# A minibinder against an ArsR-type helix-turn-helix protein

The binder covered a largely polar surface of the target, made of helical residues and neighbouring strands bearing arginines. The target was an HTH ArsR-type domain-containing protein from unclassified Deltaproteobacteria, and the sequence used may be just one domain of it. All structures and effects described here were predicted by computer, not measured.

Target sequence: MSDEICAPNEEKLSHDVAASTVFAAATLFRALADPGRLETLLLLRQREVCVGDLAVALDEKVSTVSQRLRWLRSDGLVDRQRRGKHVYYRFADAHVEALMEIALEHVSEERGHNDVAAQEAYDA

Starting binder, 88 residues: MRHWSRRQRRRARAALLAAVDAVLARGGDPEGFRRAVRLARRAPPEIARFLERAYRRWRRGEMSDDEEEALVDRILDIVDELDRLDRQ

Binder helix 1 lay against target Val62 and Ser63, while binder helix 4 ran from target Arg82 and Arg80 past Ser66, Gln67 and Arg70 to Trp71. Every edit was made in the binder, on the best design so far, called the template.

## Helices 1 and 4 across the site

Trial 1 changed leucine 17 to valine and aspartate 73 to arginine, and predicted binding was weaker. Leu17 had packed against target Ser63, and Asp73 had formed a salt bridge with target Arg80. The variant could not be placed with confidence. Charge repulsion from Arg80 was a plausible cause, although the shorter Val17 may also have mattered.

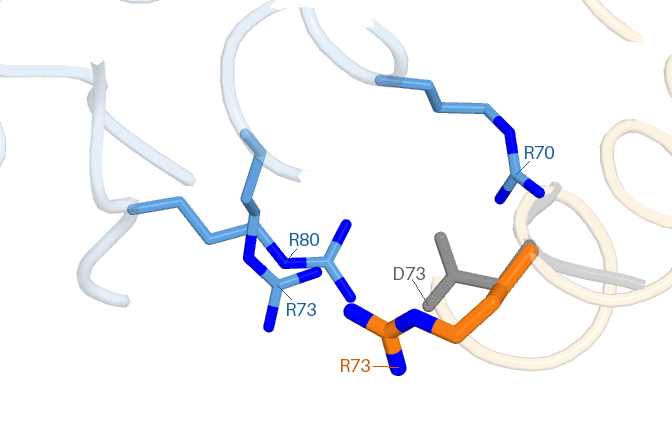
Aspartate 73 to arginine, laid onto the template's pose near target Arg70, Arg73 and Arg80, with the old side chain gray, the new one orange and target residues blue. Dashes in these pictures mark polar contacts in a single prediction; a bond that most other predictions lack is treated as absent in the text.

In trial 2, arginine 26 to isoleucine and leucine 76 to aspartate together weakened predicted binding. Arg26, in a loop, had only grazed target Asp53, whereas Leu76 had rested on target Ser66, Gln67 and Arg70. No reliable pose emerged. Aspartate offers little nonpolar surface and is costly to bury, but the two edits could not be judged separately.

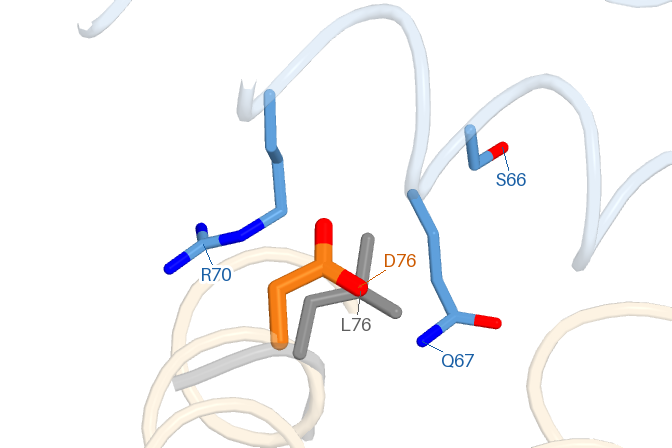
Leucine 76 to aspartate, overlaid on the template's pose by target Ser66, Gln67 and Arg70.

Trial 3, leucine 17 to phenylalanine, gave weaker predicted binding. The leucine's packing on target Ser63 gave way to an uncertain placement of the binder, so the ring may have fitted poorly in this template.

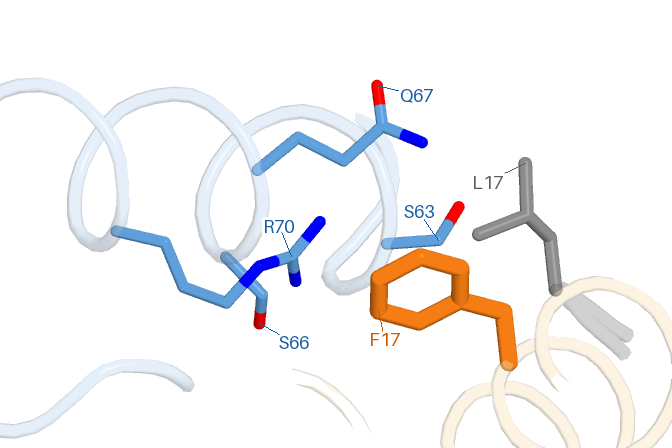
Leucine 17 to phenylalanine, with target Ser63, Ser66, Gln67 and Arg70.

Trial 4 changed aspartate 77 to glutamate, and predicted binding came out weaker. Asp77 had packed on target Arg70 and made a salt bridge with it. Glutamate kept the charge and added just one methylene, yet the complex became uncertain. The contacts did not explain why.

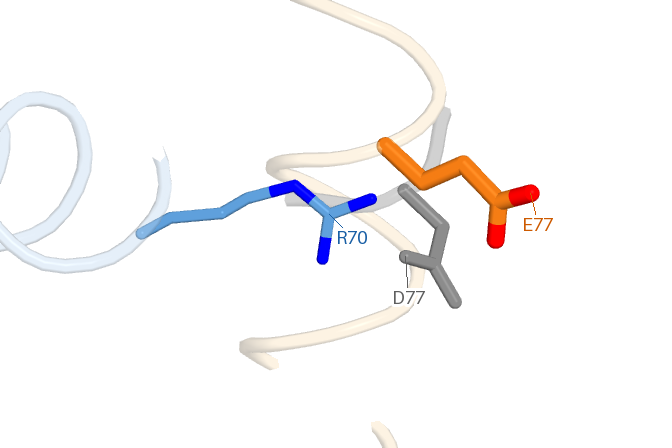
Aspartate 77 to glutamate, beside target Arg70.

With aspartate 73 to tryptophan and aspartate 80 to isoleucine in trial 5, predicted binding was weaker. Asp73 had paired with target Arg80, and Asp80 had leaned on target Trp71. The model found no convincing arrangement, perhaps because the edits stripped negative charge from a helix facing arginines.

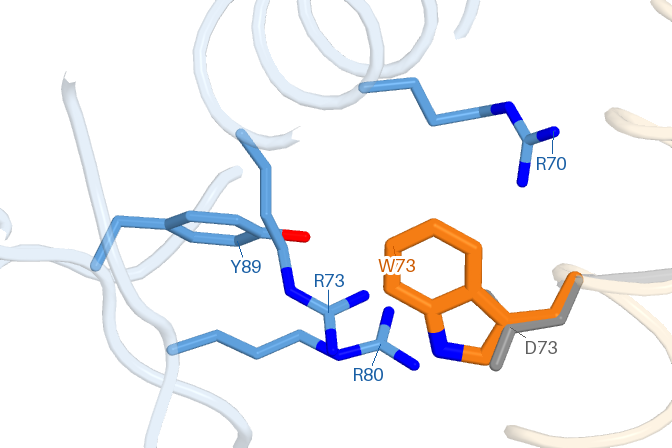
Aspartate 73 to tryptophan, superimposed on the template's pose among target Arg70, Arg73, Arg80 and Tyr89.

Trial 6 combined valine 20 to alanine with aspartate 66 to asparagine and weakened predicted binding. Val20 had packed on target Ser63, and Asp66 had formed a salt bridge with target Arg82. Either the lost bulk or the lost charge could have accounted for the unreliable pose that resulted.

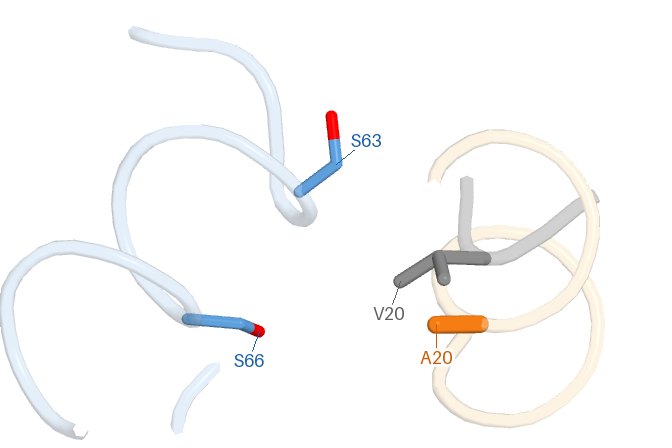
Valine 20 to alanine, near target Ser63 and Ser66.

## Around target Ser63 and Gln67

Trial 7 changed aspartate 21 to valine, and predicted binding was weaker. Asp21 had packed on target Ser63 and hydrogen-bonded to both its side chain and its backbone. Valine's side chain can make neither bond, which probably explained why the binder had no well-defined position.

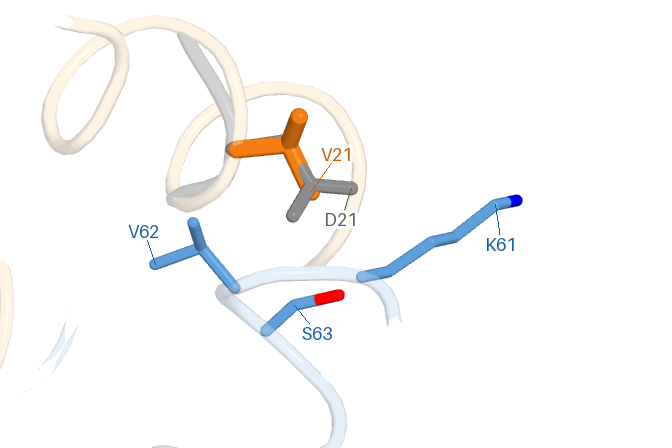
Aspartate 21 to valine, laid onto the template's pose by target Lys61, Val62 and Ser63.

Aspartate 21 to alanine, in trial 8, also gave weaker predicted binding. The placement was again doubtful. Since alanine is too small to crowd target Ser63, the missing carboxylate was a likelier cause than a clash.

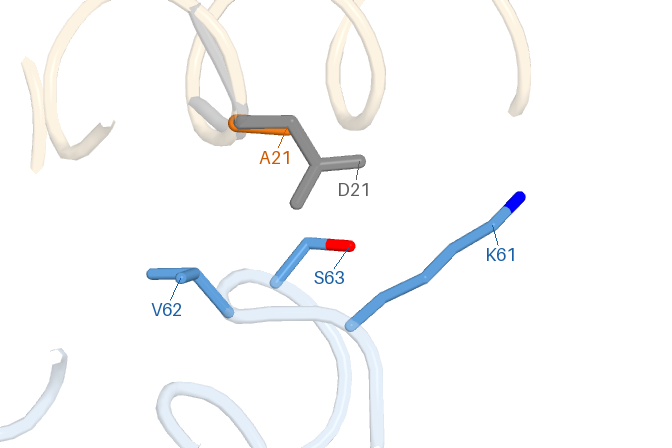
Aspartate 21 to alanine, overlaid on the template's pose by target Lys61, Val62 and Ser63.

In trial 9, aspartate 83 to alanine left predicted binding weaker. Asp83 had hydrogen-bonded to target Gln67, and the variant lacked a dependable pose. That bond, or the negative charge, may have helped to hold this template in place.

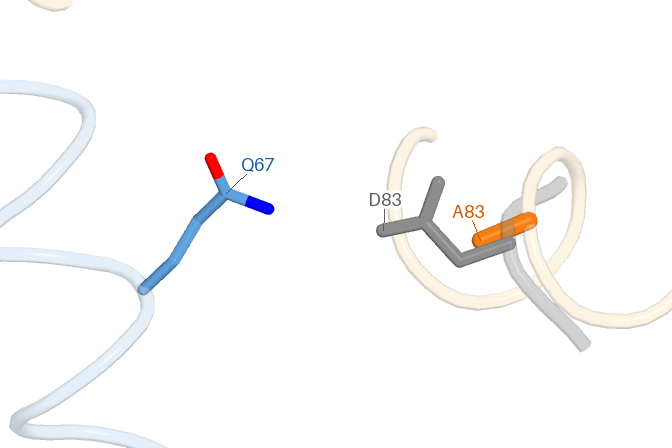
Aspartate 83 to alanine, opposite target Gln67.

Trial 10 paired aspartate 21 to tryptophan with leucine 24 to proline, and predicted binding weakened. The template had used these residues to hydrogen-bond to target Ser63 and pack on target Val62, respectively. No trustworthy complex was obtained. Tryptophan removed the carboxylate, and proline, which lacks a backbone amide hydrogen, may also have distorted helix 1.

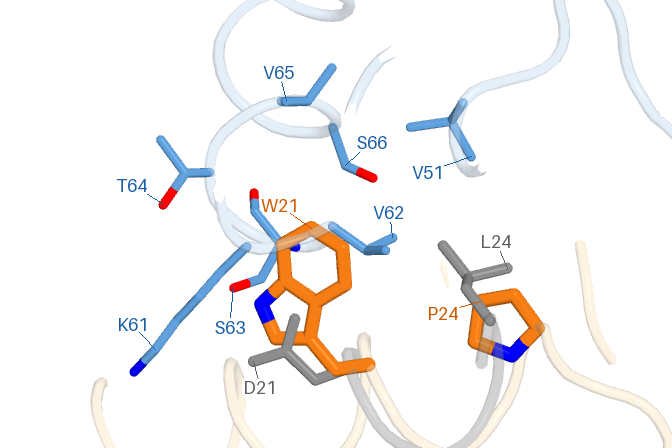
Aspartate 21 to tryptophan and leucine 24 to proline, superimposed on the template's pose near target Val51 and Lys61 through Ser66.

## Along helix 4

Trial 11 changed aspartate 65 to serine, and predicted binding was much stronger. Asp65 had packed against target Arg82 without forming a salt bridge, and Ser65 packed instead on Lys85, in a target loop. A small, neutral side chain may have sat more easily there, though the contacts did not account for so large an effect. The Ser65 design became the template.

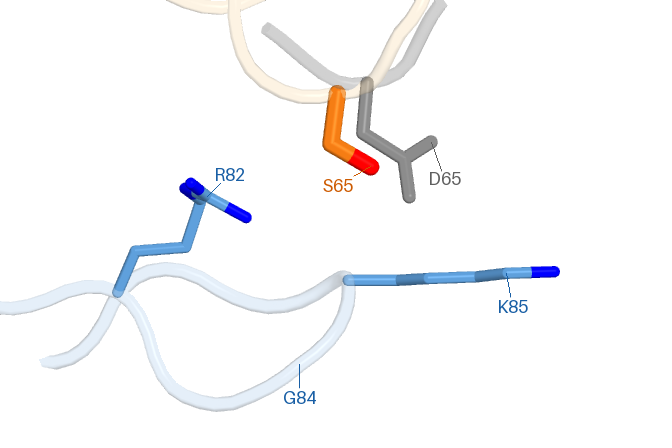
Aspartate 65 to serine, with target Arg82, Gly84 and Lys85.

Leucine 76 to phenylalanine, in trial 12, made predicted binding stronger. In this template Leu76 had touched target Ser66 and Arg70, and the ring reached Gln67 as well. Polar side chains have carbon stretches on which a flat ring can rest, and this broader coverage seemed to outweigh the loss of the salt bridge between binder Asp73 and target Arg80. Phe76 was carried forward alongside Ser65.

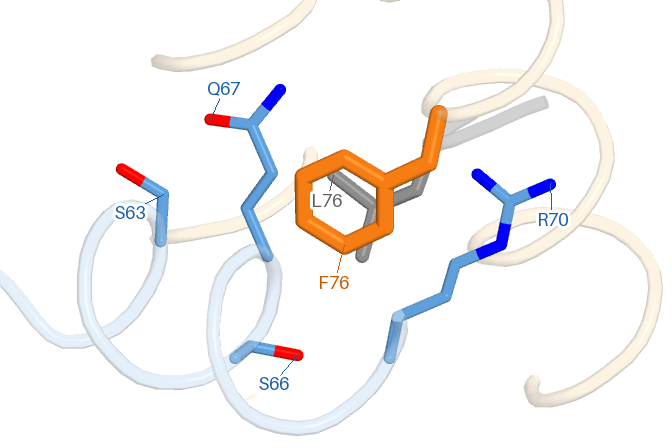
Leucine 76 to phenylalanine, with target Ser63, Ser66, Gln67 and Arg70.

Trial 13 changed phenylalanine 76 to valine, and predicted binding was much weaker. Phe76 had spanned target Ser66, Gln67 and Arg70, while the valine variant could not be confidently positioned. Nonpolar character alone was apparently insufficient, and the site also needed reach.

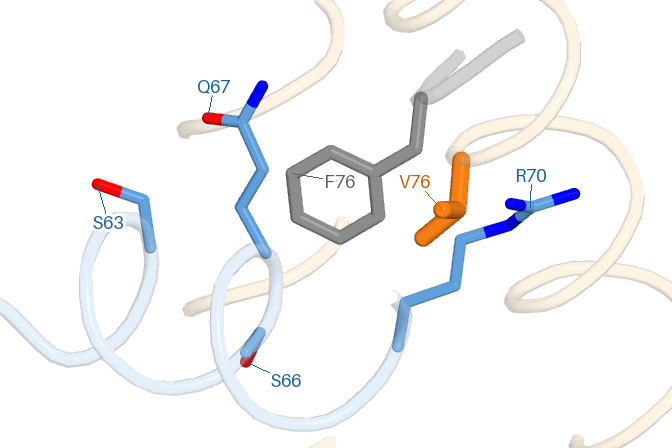
Phenylalanine 76 to valine, with target Ser63, Ser66, Gln67 and Arg70.

## Facing target Val62, Ser63 and Arg70

In trial 14, aspartate 21 to tyrosine gave far weaker predicted binding. The aspartate's hydrogen bonds to target Ser63 had no clear replacement, as the pose was unresolved. Tyrosine's hydroxyl, at the end of a long ring, was probably no substitute for a compact carboxylate.

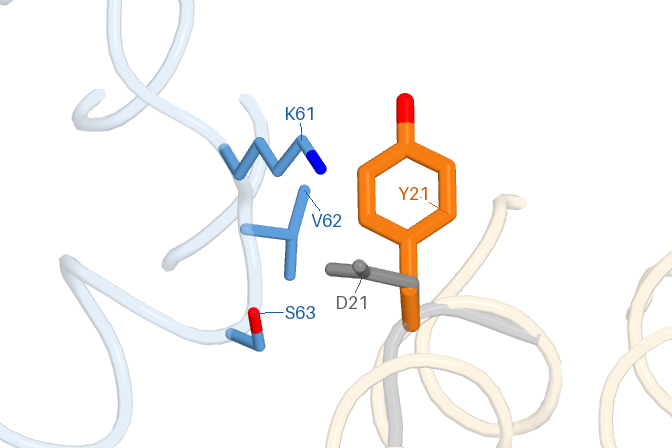
Aspartate 21 to tyrosine, laid onto the template's pose by target Lys61, Val62 and Ser63.

Trial 15, leucine 24 to histidine, made predicted binding much weaker. Leu24 had packed on target Val62, whereas His24 packed on both Val51 and Val62 and hydrogen-bonded to Ser66. Elsewhere, binder Glu69 gained packing on target Val87 but lost its salt bridge to Arg82, binder Asp73 regained its bridge to target Arg80, and binder Asp83 hydrogen-bonded to target Gln67. The added contacts did not explain the outcome. Possibly a polar ring was costly to bury against valines.

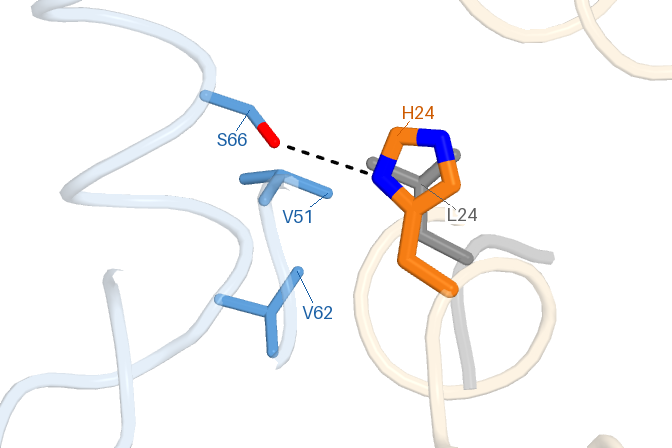
Leucine 24 to histidine, with target Val51, Val62 and Ser66.

Trial 16 changed aspartate 77 to glutamine, and predicted binding was about the same. The salt bridge to target Arg70 dwindled to a glancing contact, suggesting that this template depended little on it. Glutamate, of similar size, had fared worse in trial 4, but on a different template. Asp77 was retained.

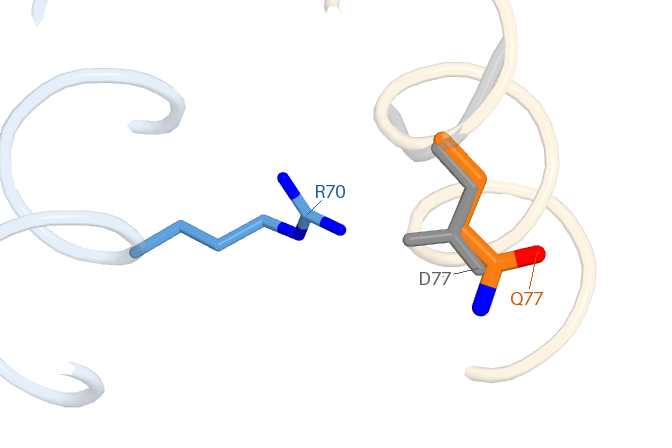
Aspartate 77 to glutamine, beside target Arg70.

## The target's strands and the Ser63–Gln67 face

Trial 17 combined leucine 17 to arginine with glutamate 69 to valine, and predicted binding was much weaker. Leu17 had lain on target Ser63. Glu69 had packed on target Arg80 and formed salt bridges with both Arg80 and Arg82. The binding geometry became uncertain. Both edits made the binder more positive against a basic surface, so either could have been responsible.

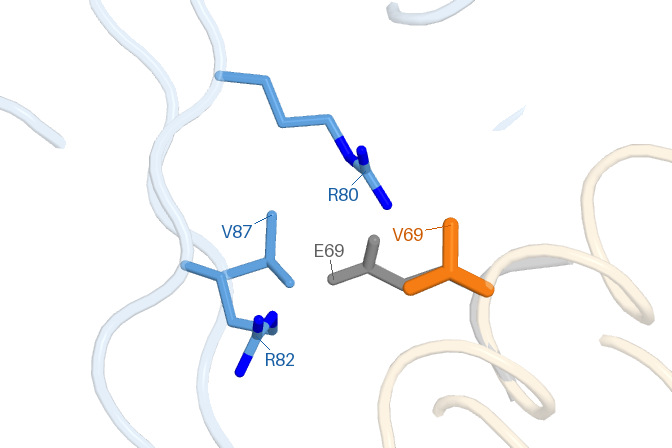
Glutamate 69 to valine, overlaid on the template's pose near target Arg80, Arg82 and Val87.

Arginine 13 to lysine and leucine 17 to glycine, in trial 18, left predicted binding far weaker. Arg13 had only brushed target Gln67, while Leu17 had packed on target Ser63. No credible pose was found. Glycine removes the side chain and tends to loosen a helix, making it the likelier cause, though it was not tested alone.

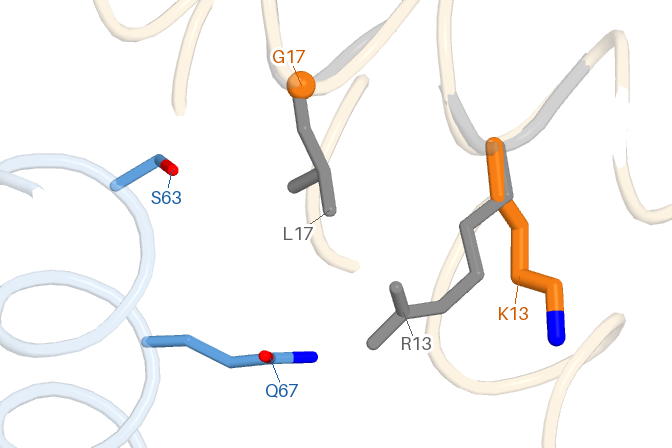
Leucine 17 to glycine and arginine 13 to lysine, superimposed on the template's pose near target Ser63 and Gln67.

Trial 19 changed leucine 17 to phenylalanine and phenylalanine 76 to tryptophan, and predicted binding was much stronger. Position 17 shifted its packing from target Ser63 to Gln67. Trp76 kept the contacts with target Ser66, Gln67 and Arg70, extended to Ser63, and hydrogen-bonded to Ser66, as an indole NH can. Binder Ser65 gained a backbone hydrogen bond with target Arg82, and binder Asp73 recovered its salt bridge to target Arg80. Phe17 alone had weakened predicted binding on the starting design, and Trp76 was never tried alone, so the gain could be assigned only to the pair in this template. Both edits were kept.

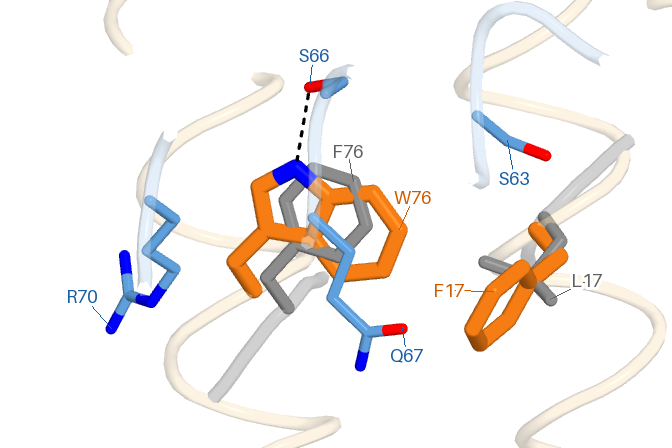
Phenylalanine 76 to tryptophan and leucine 17 to phenylalanine, with target Ser63, Ser66, Gln67 and Arg70.

## The interface as a whole

The best design came from trial 19 and differed from the start by Phe17, Ser65 and Trp76. Its interface was modelled with confidence, and its predicted binding was much stronger than the starting design's.

Final binder sequence: MRHWSRRQRRRARAALFAAVDAVLARGGDPEGFRRAVRLARRAPPEIARFLERAYRRWRRGEMSSDEEEALVDRIWDIVDELDRLDRQ

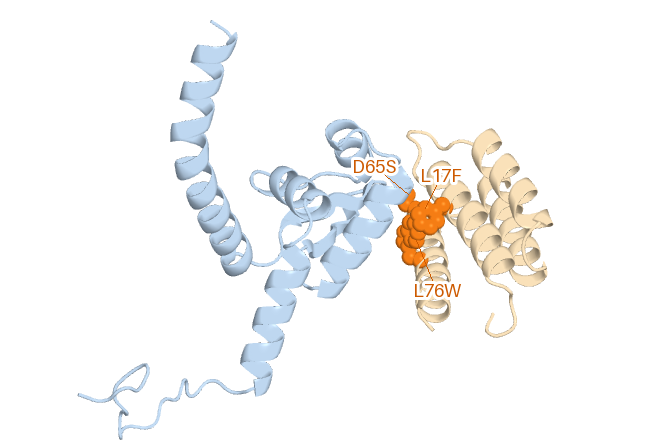
The whole final complex, with the target pale blue, the binder pale orange and the side chains that differ from the start as orange spheres.

The predictions favored a large aromatic side chain at binder position 76, spread across target Ser63, Ser66, Gln67 and Arg70, with the best design pairing tryptophan there with Phe17. On helix 1, they favored Asp21 for hydrogen bonding to target Ser63, as every replacement fared worse, and nonpolar Leu24 against target Val62. Binder Val20 also packed on Ser63, though it was never edited alone.

Along helix 4, the predictions favored serine over aspartate at position 65, beside target Lys85. The best design kept acidic partners for the target's arginines: Asp66 for Arg82, Glu69 for Arg80 and Arg82, Asp73 for Arg80, and Asp77 and Asp80 for Arg70. Binder Arg26 in turn paired with target Asp53. Most of these charges were edited only in combination, and glutamine was tolerated at 77.

The edits to avoid, by these predictions, were removing the carboxylate at 21, shrinking 76 and placing histidine at 24. On the starting design, Glu77 and Ala83 were also unfavorable. Less certainly, since the evidence came from paired edits, the predictions argued against a small side chain at 17, proline in helix 1 and added positive charge facing the target's arginines.